Designing a nanobody against a RelE/ParE family toxin

The target, a type II toxin-antitoxin system RelE/ParE family toxin from Roseburia inulinivorans: MFKIIFYEDKNGKCELQRYLIELKRKADNGNKNARINLNKIVAYIDMLEEMGTRIGEPITKHLYGEIWELRPQGNRILYAYYENDTFILLHHFKKKTRKTPKRELEKAVNNLQDYRERMEK

The starting binder, a nanobody of 119 residues: QVKLEESGGGLVQAGRSLRLSCAASEHLSRFKLMGWFRQAPGKERESVAVIVSEDDEGSYADSVKGRFTISRDNAKKTLYLQMNSLKPEDTAVYYCAALLLSGSKYLSWGQGTQVTVSS

Computed backbone of the complex, before any changes:
């Protein structure tokens, strides 16, 4: 069993949490696609919590260096392992192409570095 | 307590097909995710195919895309894995798994069914 942490920037803002709240609002208002989308994201995060990266495809995939990707259809969540059986969810984006854009990977790397600087020294 | 029972495994020649079944003790609407996992000798258990609540489409590992199809029958409380064009590399114990929908983080596992693909 692993612990899941959502990355927050220096202002306490979490893009993934904001996205999930909006999905929840739409789902509660009867939007079936939002409900399915929310369910996929939550299920994939729960699987990561249960099994870690050993789940493998189709749920998760290693991308580059420390960065892994959860692949709930239509969405990508970039994450990394951080000590003490903890995964940090670093960056979310909607899938537009089959290949993960370098820009999105760079954002996840930067967020991991920011987290480390603020929490570790 | 959720119980999952796999069946349909066996010895089969490469290129042939098998259909695995997973009978659940509860209605499938209780699960936010169901899936098939496999463990080959000397390897770690890996996911093969998953299907999420209310979605009719499965998601598949690259190694099985186009050959395997996950499906479910709510009336029979059964999850299926149709495995076509089997390869020796598909030899493994196959496990059914289910994740409860509400508030639960329990991943329930079946006991597994052996699939052996001979050349």

The site runs along a helical stretch of the target and into the loop that follows. It offers positive charge at Arg35 and Lys40, a largely nonpolar patch at Ala43, Tyr44, Met47 and Met51, and negative charge at Asp46, Glu49 and Glu50. The nanobody meets it with all three CDR loops and part of its framework, and residues are numbered sequentially along each chain.

Every structure and binding outcome here is a computational prediction, not a measurement. Each design is built on and compared with the baseline, the best design so far, which begins as the starting nanobody.

1. What happens with threonine in place of Leu33? This CDR1 leucine rests against the target's Ala43, Tyr44 and Met47. Result: The design is predicted to bind much more weakly and is set aside. It cannot be placed reliably on the target. Threonine is shorter and more polar, so it probably covers this nonpolar patch poorly.

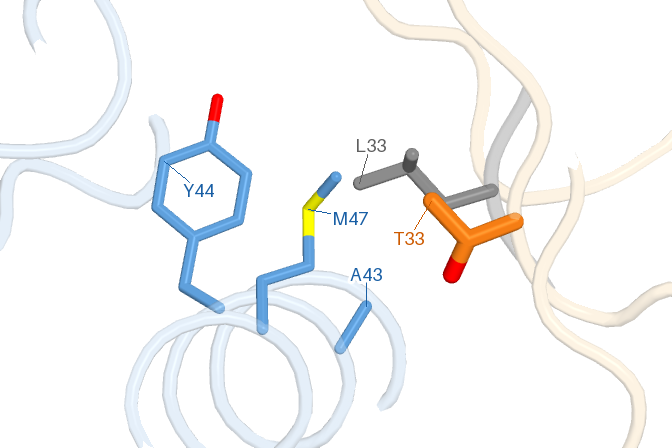
Threonine in place of Leu33 near target Ala43, Tyr44 and Met47, with the old side chain gray, the new one orange and target residues blue. Here and below, any dashes link polar atoms that lie close in one sampled model; only those that persist from model to model count as bonds in the text.

2. What about methionine in place of Val50 and phenylalanine in place of Leu99? Val50 in CDR2 lies against target Tyr44 and Ile59, and Leu99 in CDR3 against target Met47. Result: Much weaker binding is predicted, with no dependable binding geometry, and the baseline stays. Both replacements are hydrophobic but larger, so crowding is plausible, though neither can be blamed individually.

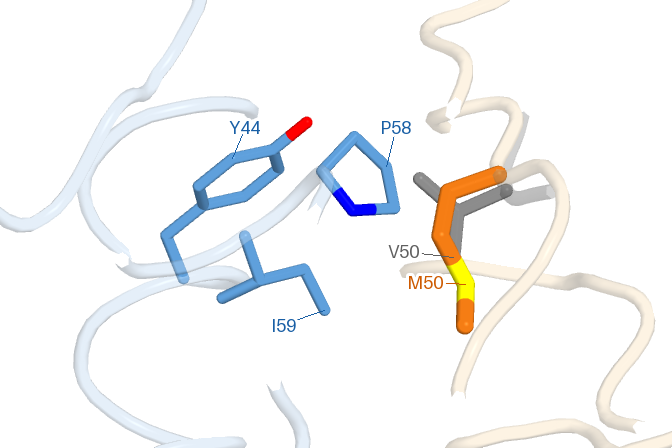
Methionine in place of Val50, with target Tyr44, Pro58 and Ile59.

3. How does the nanobody fare with leucine in place of Val52? This CDR2 valine contacts the target's Asn39 and Lys40. Result: It is predicted to bind much more weakly, so valine stays. Leucine keeps the contact with Lys40 but loses Asn39. Binder Lys32 also leaves target Ala43, and binder Glu57 loses its hydrogen bond to target Gln73. The longer side chain may fit poorly against the helix and shift its neighbors.

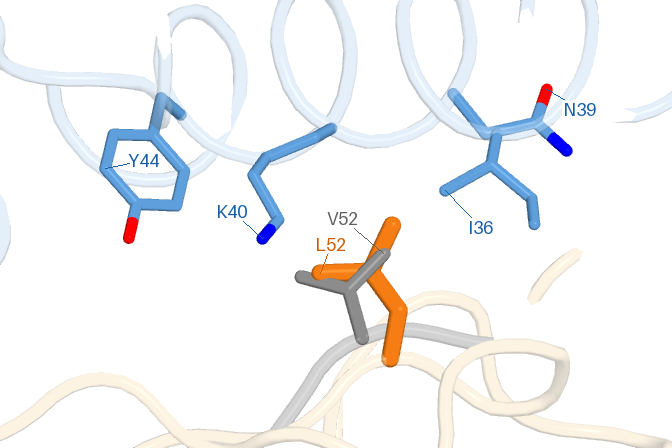
Leucine in place of Val52, with target Ile36, Asn39, Lys40 and Tyr44.

4. What follows from arginine in place of both Lys32 and Val52, glutamine in place of Glu54, and tyrosine in place of Lys105? Binder Lys32, Glu54 and Lys105 form salt bridges with target Asp46, Arg35 and Glu49, respectively, while Val52 touches target Asn39 and Lys40. Result: The combination is predicted to bind far more weakly and is dropped. Its position on the target is uncertain. Removing charged partners and bringing arginine near target Lys40 could both hurt, but their effects cannot be separated.

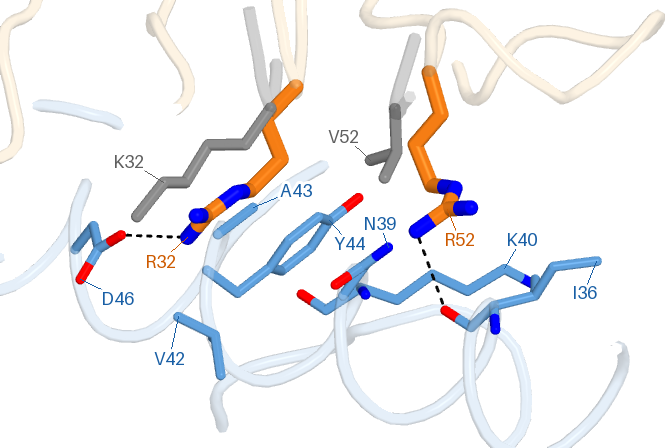
Arginine in place of Lys32 and of Val52, with target residues including Asn39, Lys40, Ala43 and Asp46.

5. What does lysine in place of Glu54 do? The CDR2 glutamate lies against target Arg35 and forms a salt bridge with it. Result: The design is predicted to bind much more weakly, and the baseline stands. Lysine only grazes Arg35, and binder Asp55 no longer nestles against target Ile36 and Lys40. Binder Ser59 gains hydrogen bonds to target Lys40 and Tyr44, but these apparently cannot offset exchanging an attractive charge pair for a repulsive one.

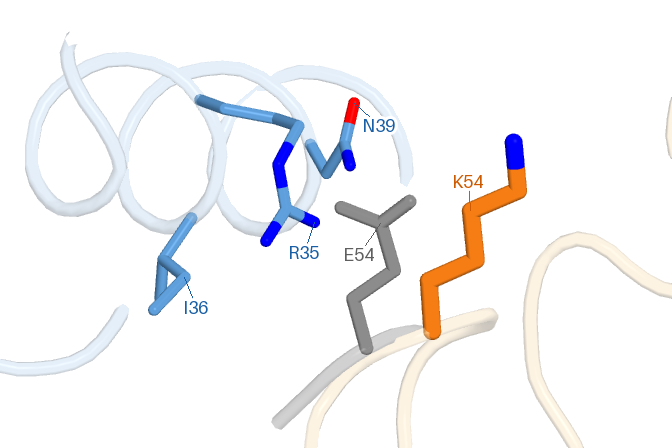
Lysine in place of Glu54, with target Arg35, Ile36 and Asn39.

6. What happens with glutamine in place of Leu33, tyrosine in place of Val50, glutamate in place of Asp55, and tyrosine in place of Ser59? Leu33 and Val50 both touch target Tyr44, Asp55 pairs with target Lys40, and Ser59 sits against target Pro58. Result: Far weaker binding is expected, and none of the mutations is kept. No trustworthy complex emerges. Added polarity at 33 or added bulk in CDR2 could be responsible.

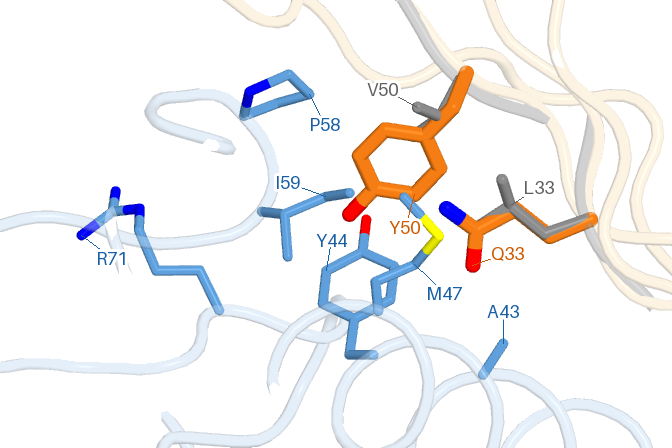
Tyrosine in place of Val50 and glutamine in place of Leu33, laid onto the earlier design's pose, with target residues including Tyr44, Met47 and Ile59.

7. How does the nanobody fare with threonine in place of Val52? In the baseline, the valine still lies against target Asn39 and Lys40. Result: This design is predicted to bind more tightly and becomes the baseline. Thr52 only brushes target Lys40, Ala43 and Tyr44. Binder Asp55 loses close packing with Lys40 while keeping the salt bridge, and binder Glu57 loses its hydrogen bond to target Gln73. The contacts do not explain the gain. Perhaps threonine suits a tight, partly polar spot because, unlike leucine, it keeps valine's size and shape.

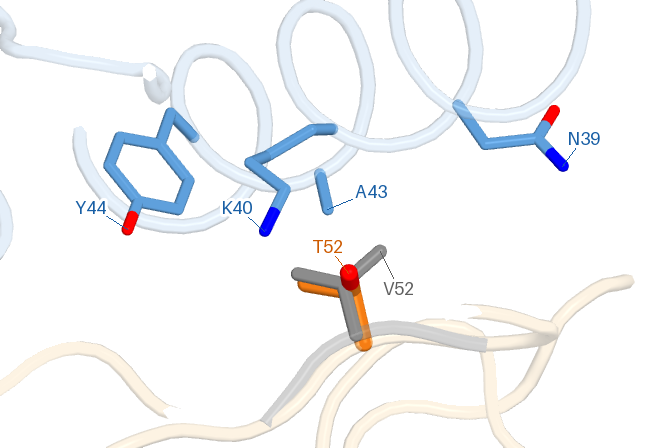
Threonine in place of Val52, with target Asn39, Lys40, Ala43 and Tyr44.

8. What about threonine in place of Val50, arginine in place of both Glu54 and Lys105, and aspartate in place of Leu107? Val50 touches target Tyr44 and Ile59, and Glu54 pairs with target Arg35. In CDR3, Lys105 now bridges to target Asp46 and Glu49, while Leu107 lies against target Met47, Glu50 and Met51. Result: The design is predicted to bind far more weakly and is discarded. The model finds no convincing placement. Like charges facing target Arg35 and Glu50 are possible causes, as is lost hydrophobic contact.

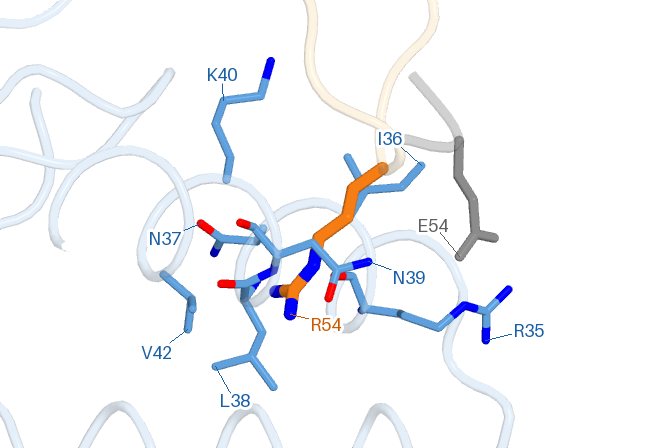
Arginine in place of Glu54, laid onto the earlier design's pose, with target residues including Arg35, Ile36 and Asn39.

9. What follows from threonine in place of Val50 with proline in place of Leu107? The valine contacts target Tyr44 and Ile59, and the leucine target Met47, Glu50 and Met51. Result: Predicted binding is much weaker, the arrangement of the complex is unresolved, and the baseline holds. Threonine brings a hydroxyl to a largely nonpolar contact, while proline shortens the side chain and constrains the backbone. Either might account for the loss.

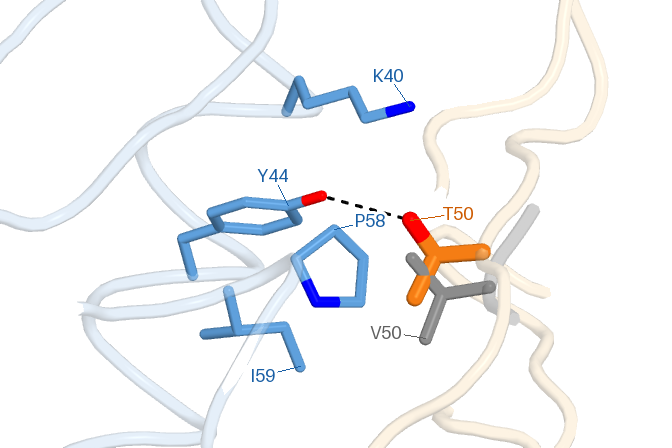
Threonine in place of Val50, with target Lys40, Tyr44, Pro58 and Ile59.

10. What does serine in place of Arg30 do? This CDR1 arginine has no persistent contact with the target. Result: The design is predicted to bind about as tightly as the baseline, which is retained. Serine makes no lasting contact either. Binder Phe37 loses touch with target Met47, and binder Ser47 loses a hydrogen bond to the backbone of target Gly56, at no evident cost. Position 30 seems to contribute little.

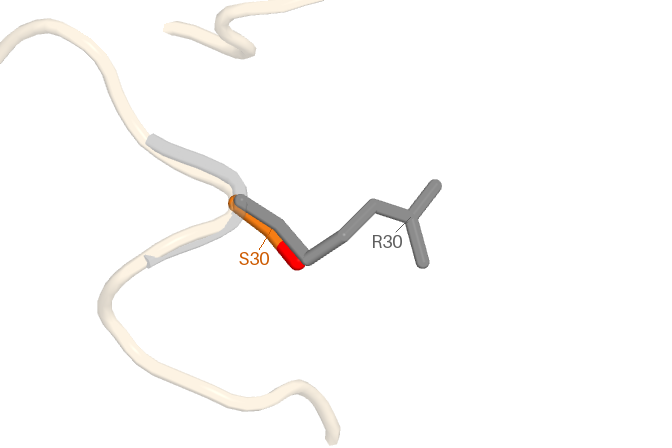
Serine in place of Arg30, with no target residue close enough to be drawn.

11. What happens with glutamine in place of Leu33 on its own? The leucine covers target Ala43, Tyr44 and Met47. Result: The nanobody is predicted to bind much more weakly, so leucine stays. No reliable complex is found. Glutamine has ample length but a polar tip, and together with the threonine result this suggests that the patch needs a hydrophobic partner.

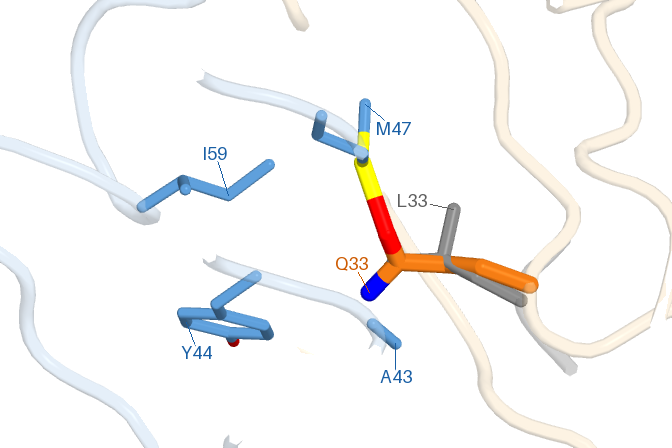
Glutamine in place of Leu33, with target Ala43, Tyr44, Met47 and Ile59.

12. What about glutamine in place of Glu54 and arginine in place of Asp55? These CDR2 acids form salt bridges with target Arg35 and Lys40, respectively, and Asp55 also touches target Ile36. Result: The pair is predicted to bind far more weakly and is not kept. Gln54 only skims Ile36, and Arg55 finds no stable partner. The loop has probably lost its charge match with this basic end of the site, though each mutation's share is unknown.

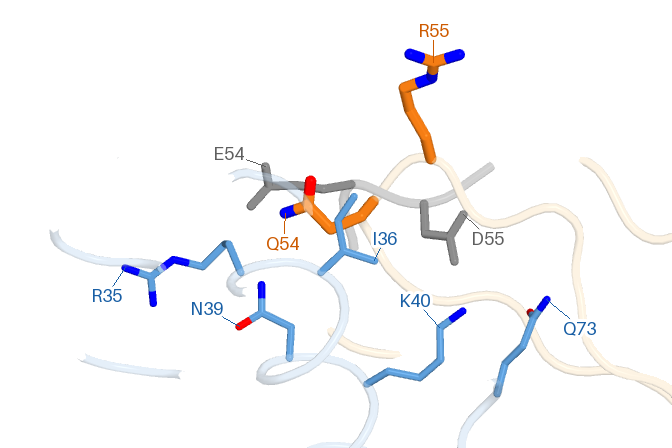
Arginine in place of Asp55 and glutamine in place of Glu54, with target residues including Arg35, Ile36 and Lys40.

13. How does the nanobody fare with tryptophan in place of Tyr106 and histidine in place of Leu107? In CDR3, Tyr106 lightly touches target Glu50, and Leu107 rests on target Met47, Glu50 and Met51. Result: Much weaker binding is predicted, leaving the baseline unchanged. Trp106 makes no consistent contact, and His107 only grazes Glu50. Binder Phe37, Ser47 and Lys105 also lose packing against target Met51, Ile55 and Glu49, respectively. Uncovering the methionines is a likely cause, although the histidine is not tested alone.

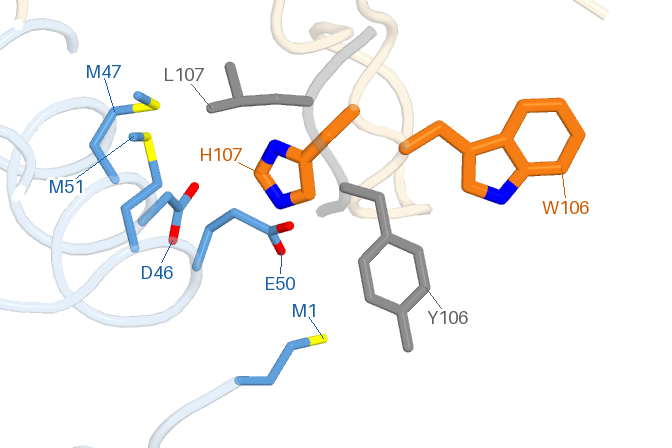
Histidine in place of Leu107 and tryptophan in place of Tyr106, with target residues including Met47, Glu50 and Met51.

14. What follows from tryptophan in place of Glu54 and aspartate in place of Tyr106? Glu54 pairs with target Arg35, and Tyr106 brushes target Glu50. Result: This design is predicted to bind much more weakly and is set aside. Trp54 lies against target Ile36 and Asn39 with no salt bridge, while Asp106 sits near the like charge of Glu50. Binder Val50 trades target Tyr44 for Pro58. Lost attraction and new repulsion may both contribute.

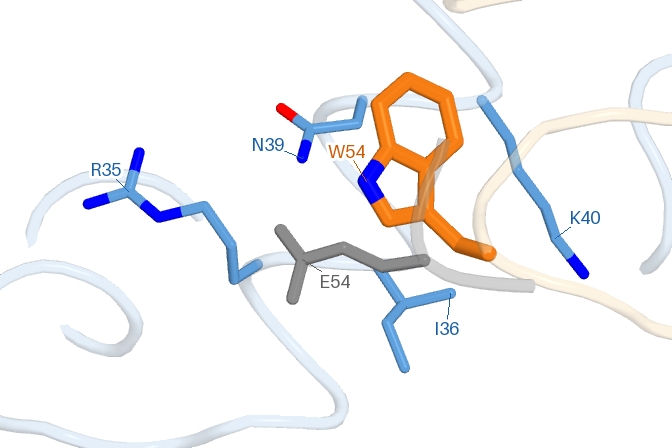
Tryptophan in place of Glu54, with target Arg35, Ile36, Asn39 and Lys40.

15. What happens with lysine in place of Leu101 and arginine in place of Gly103? Neither CDR3 residue has a lasting contact with the target. Result: Tighter binding is predicted, and both mutations enter the baseline. Neither new side chain engages the target consistently, and binder Phe37 loses contact with target Met47, so the contacts leave the gain unexplained. Added positive charge might help at a distance, since the target is acidic near this loop.

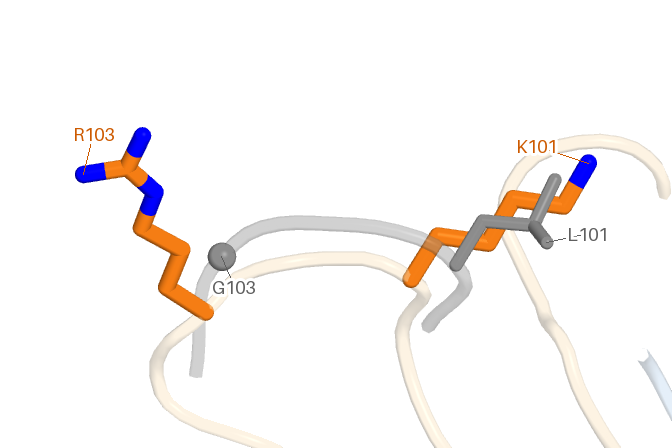
Lysine in place of Leu101 and arginine in place of Gly103, with no target residue close enough to be drawn.

16. What about proline in place of Leu100, aspartate in place of Ser102, arginine in place of Lys105, and serine in place of Tyr106? Of these CDR3 residues, only Lys105 steadily engages the baseline's target site, through salt bridges with Asp46 and Glu49. Result: The design is predicted to bind more tightly and takes over as the baseline. Pro100, Asp102 and Arg105 make no persistent contact, and Ser106 just reaches target Glu50. Binder Arg103 now forms the salt bridges with Asp46 and Glu49, and binder Leu99 gains contact with Glu50. The loop may have settled into a better arrangement, but no single mutation can take the credit.

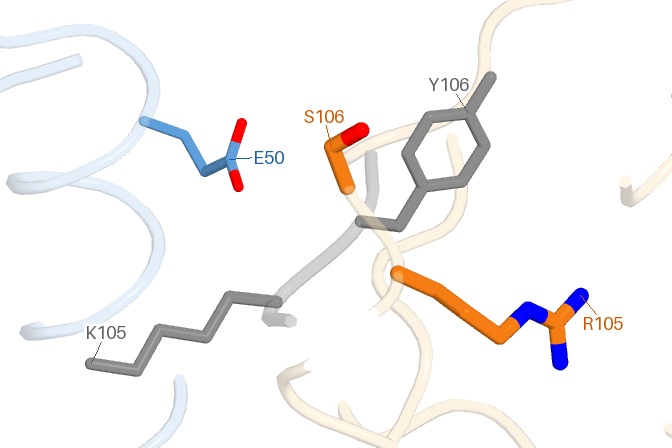
Arginine in place of Lys105 and serine in place of Tyr106, with the old binder laid onto the new pose and target Glu50 shown.

The best design overall combines the mutations of designs 7, 15 and 16: QVKLEESGGGLVQAGRSLRLSCAASEHLSRFKLMGWFRQAPGKERESVAVITSEDDEGSYADSVKGRFTISRDNAKKTLYLQMNSLKPEDTAVYYCAALPKDRSRSLSWGQGTQVTVSS

It carries Thr52, Pro100, Lys101, Asp102, Arg103, Arg105 and Ser106. Its interface is modelled with confidence, and it is predicted to bind much more tightly than the starting nanobody.

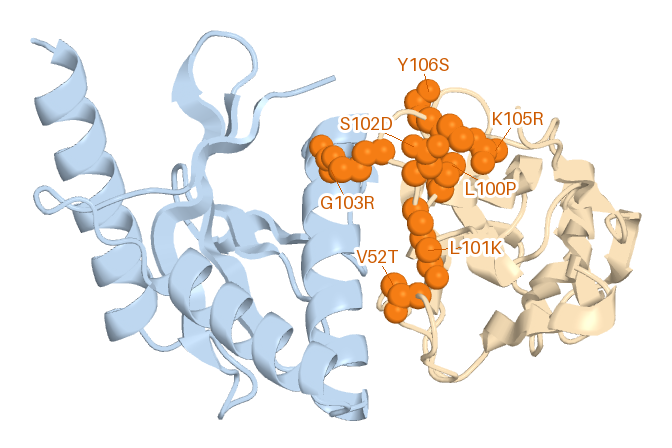
The whole final complex, with the target pale blue, the binder pale orange and the side chains that differ from the start as orange spheres.

What, then, does this target want? At the center, the predictions favor medium-sized hydrophobic side chains: binder Leu33 over target Ala43, Tyr44 and Met47, Val50 against Tyr44 and Ile59, and Leu99 and Leu107 along the methionine patch. The evidence is most direct for Leu33, since the others change only in combinations. Binder Phe37 and Trp109 also cover target Met51, and Ser47 hydrogen-bonds to the target backbone, though these framework positions are untested.

Around that center, the predictions favor complementary charge: binder Glu54 and Asp55 facing target Arg35 and Lys40, Lys32 facing target Asp46, and a basic CDR3 residue, finally Arg103, reaching target Asp46 and Glu49. Binder position 52 does best with a compact threonine, and the stretch from 100 to 106 offers room for variation. The predictions argue against polar residues at 33, extra bulk at 52 and loss of the acid at 54, and more tentatively against replacing Val50, Asp55 or Leu107.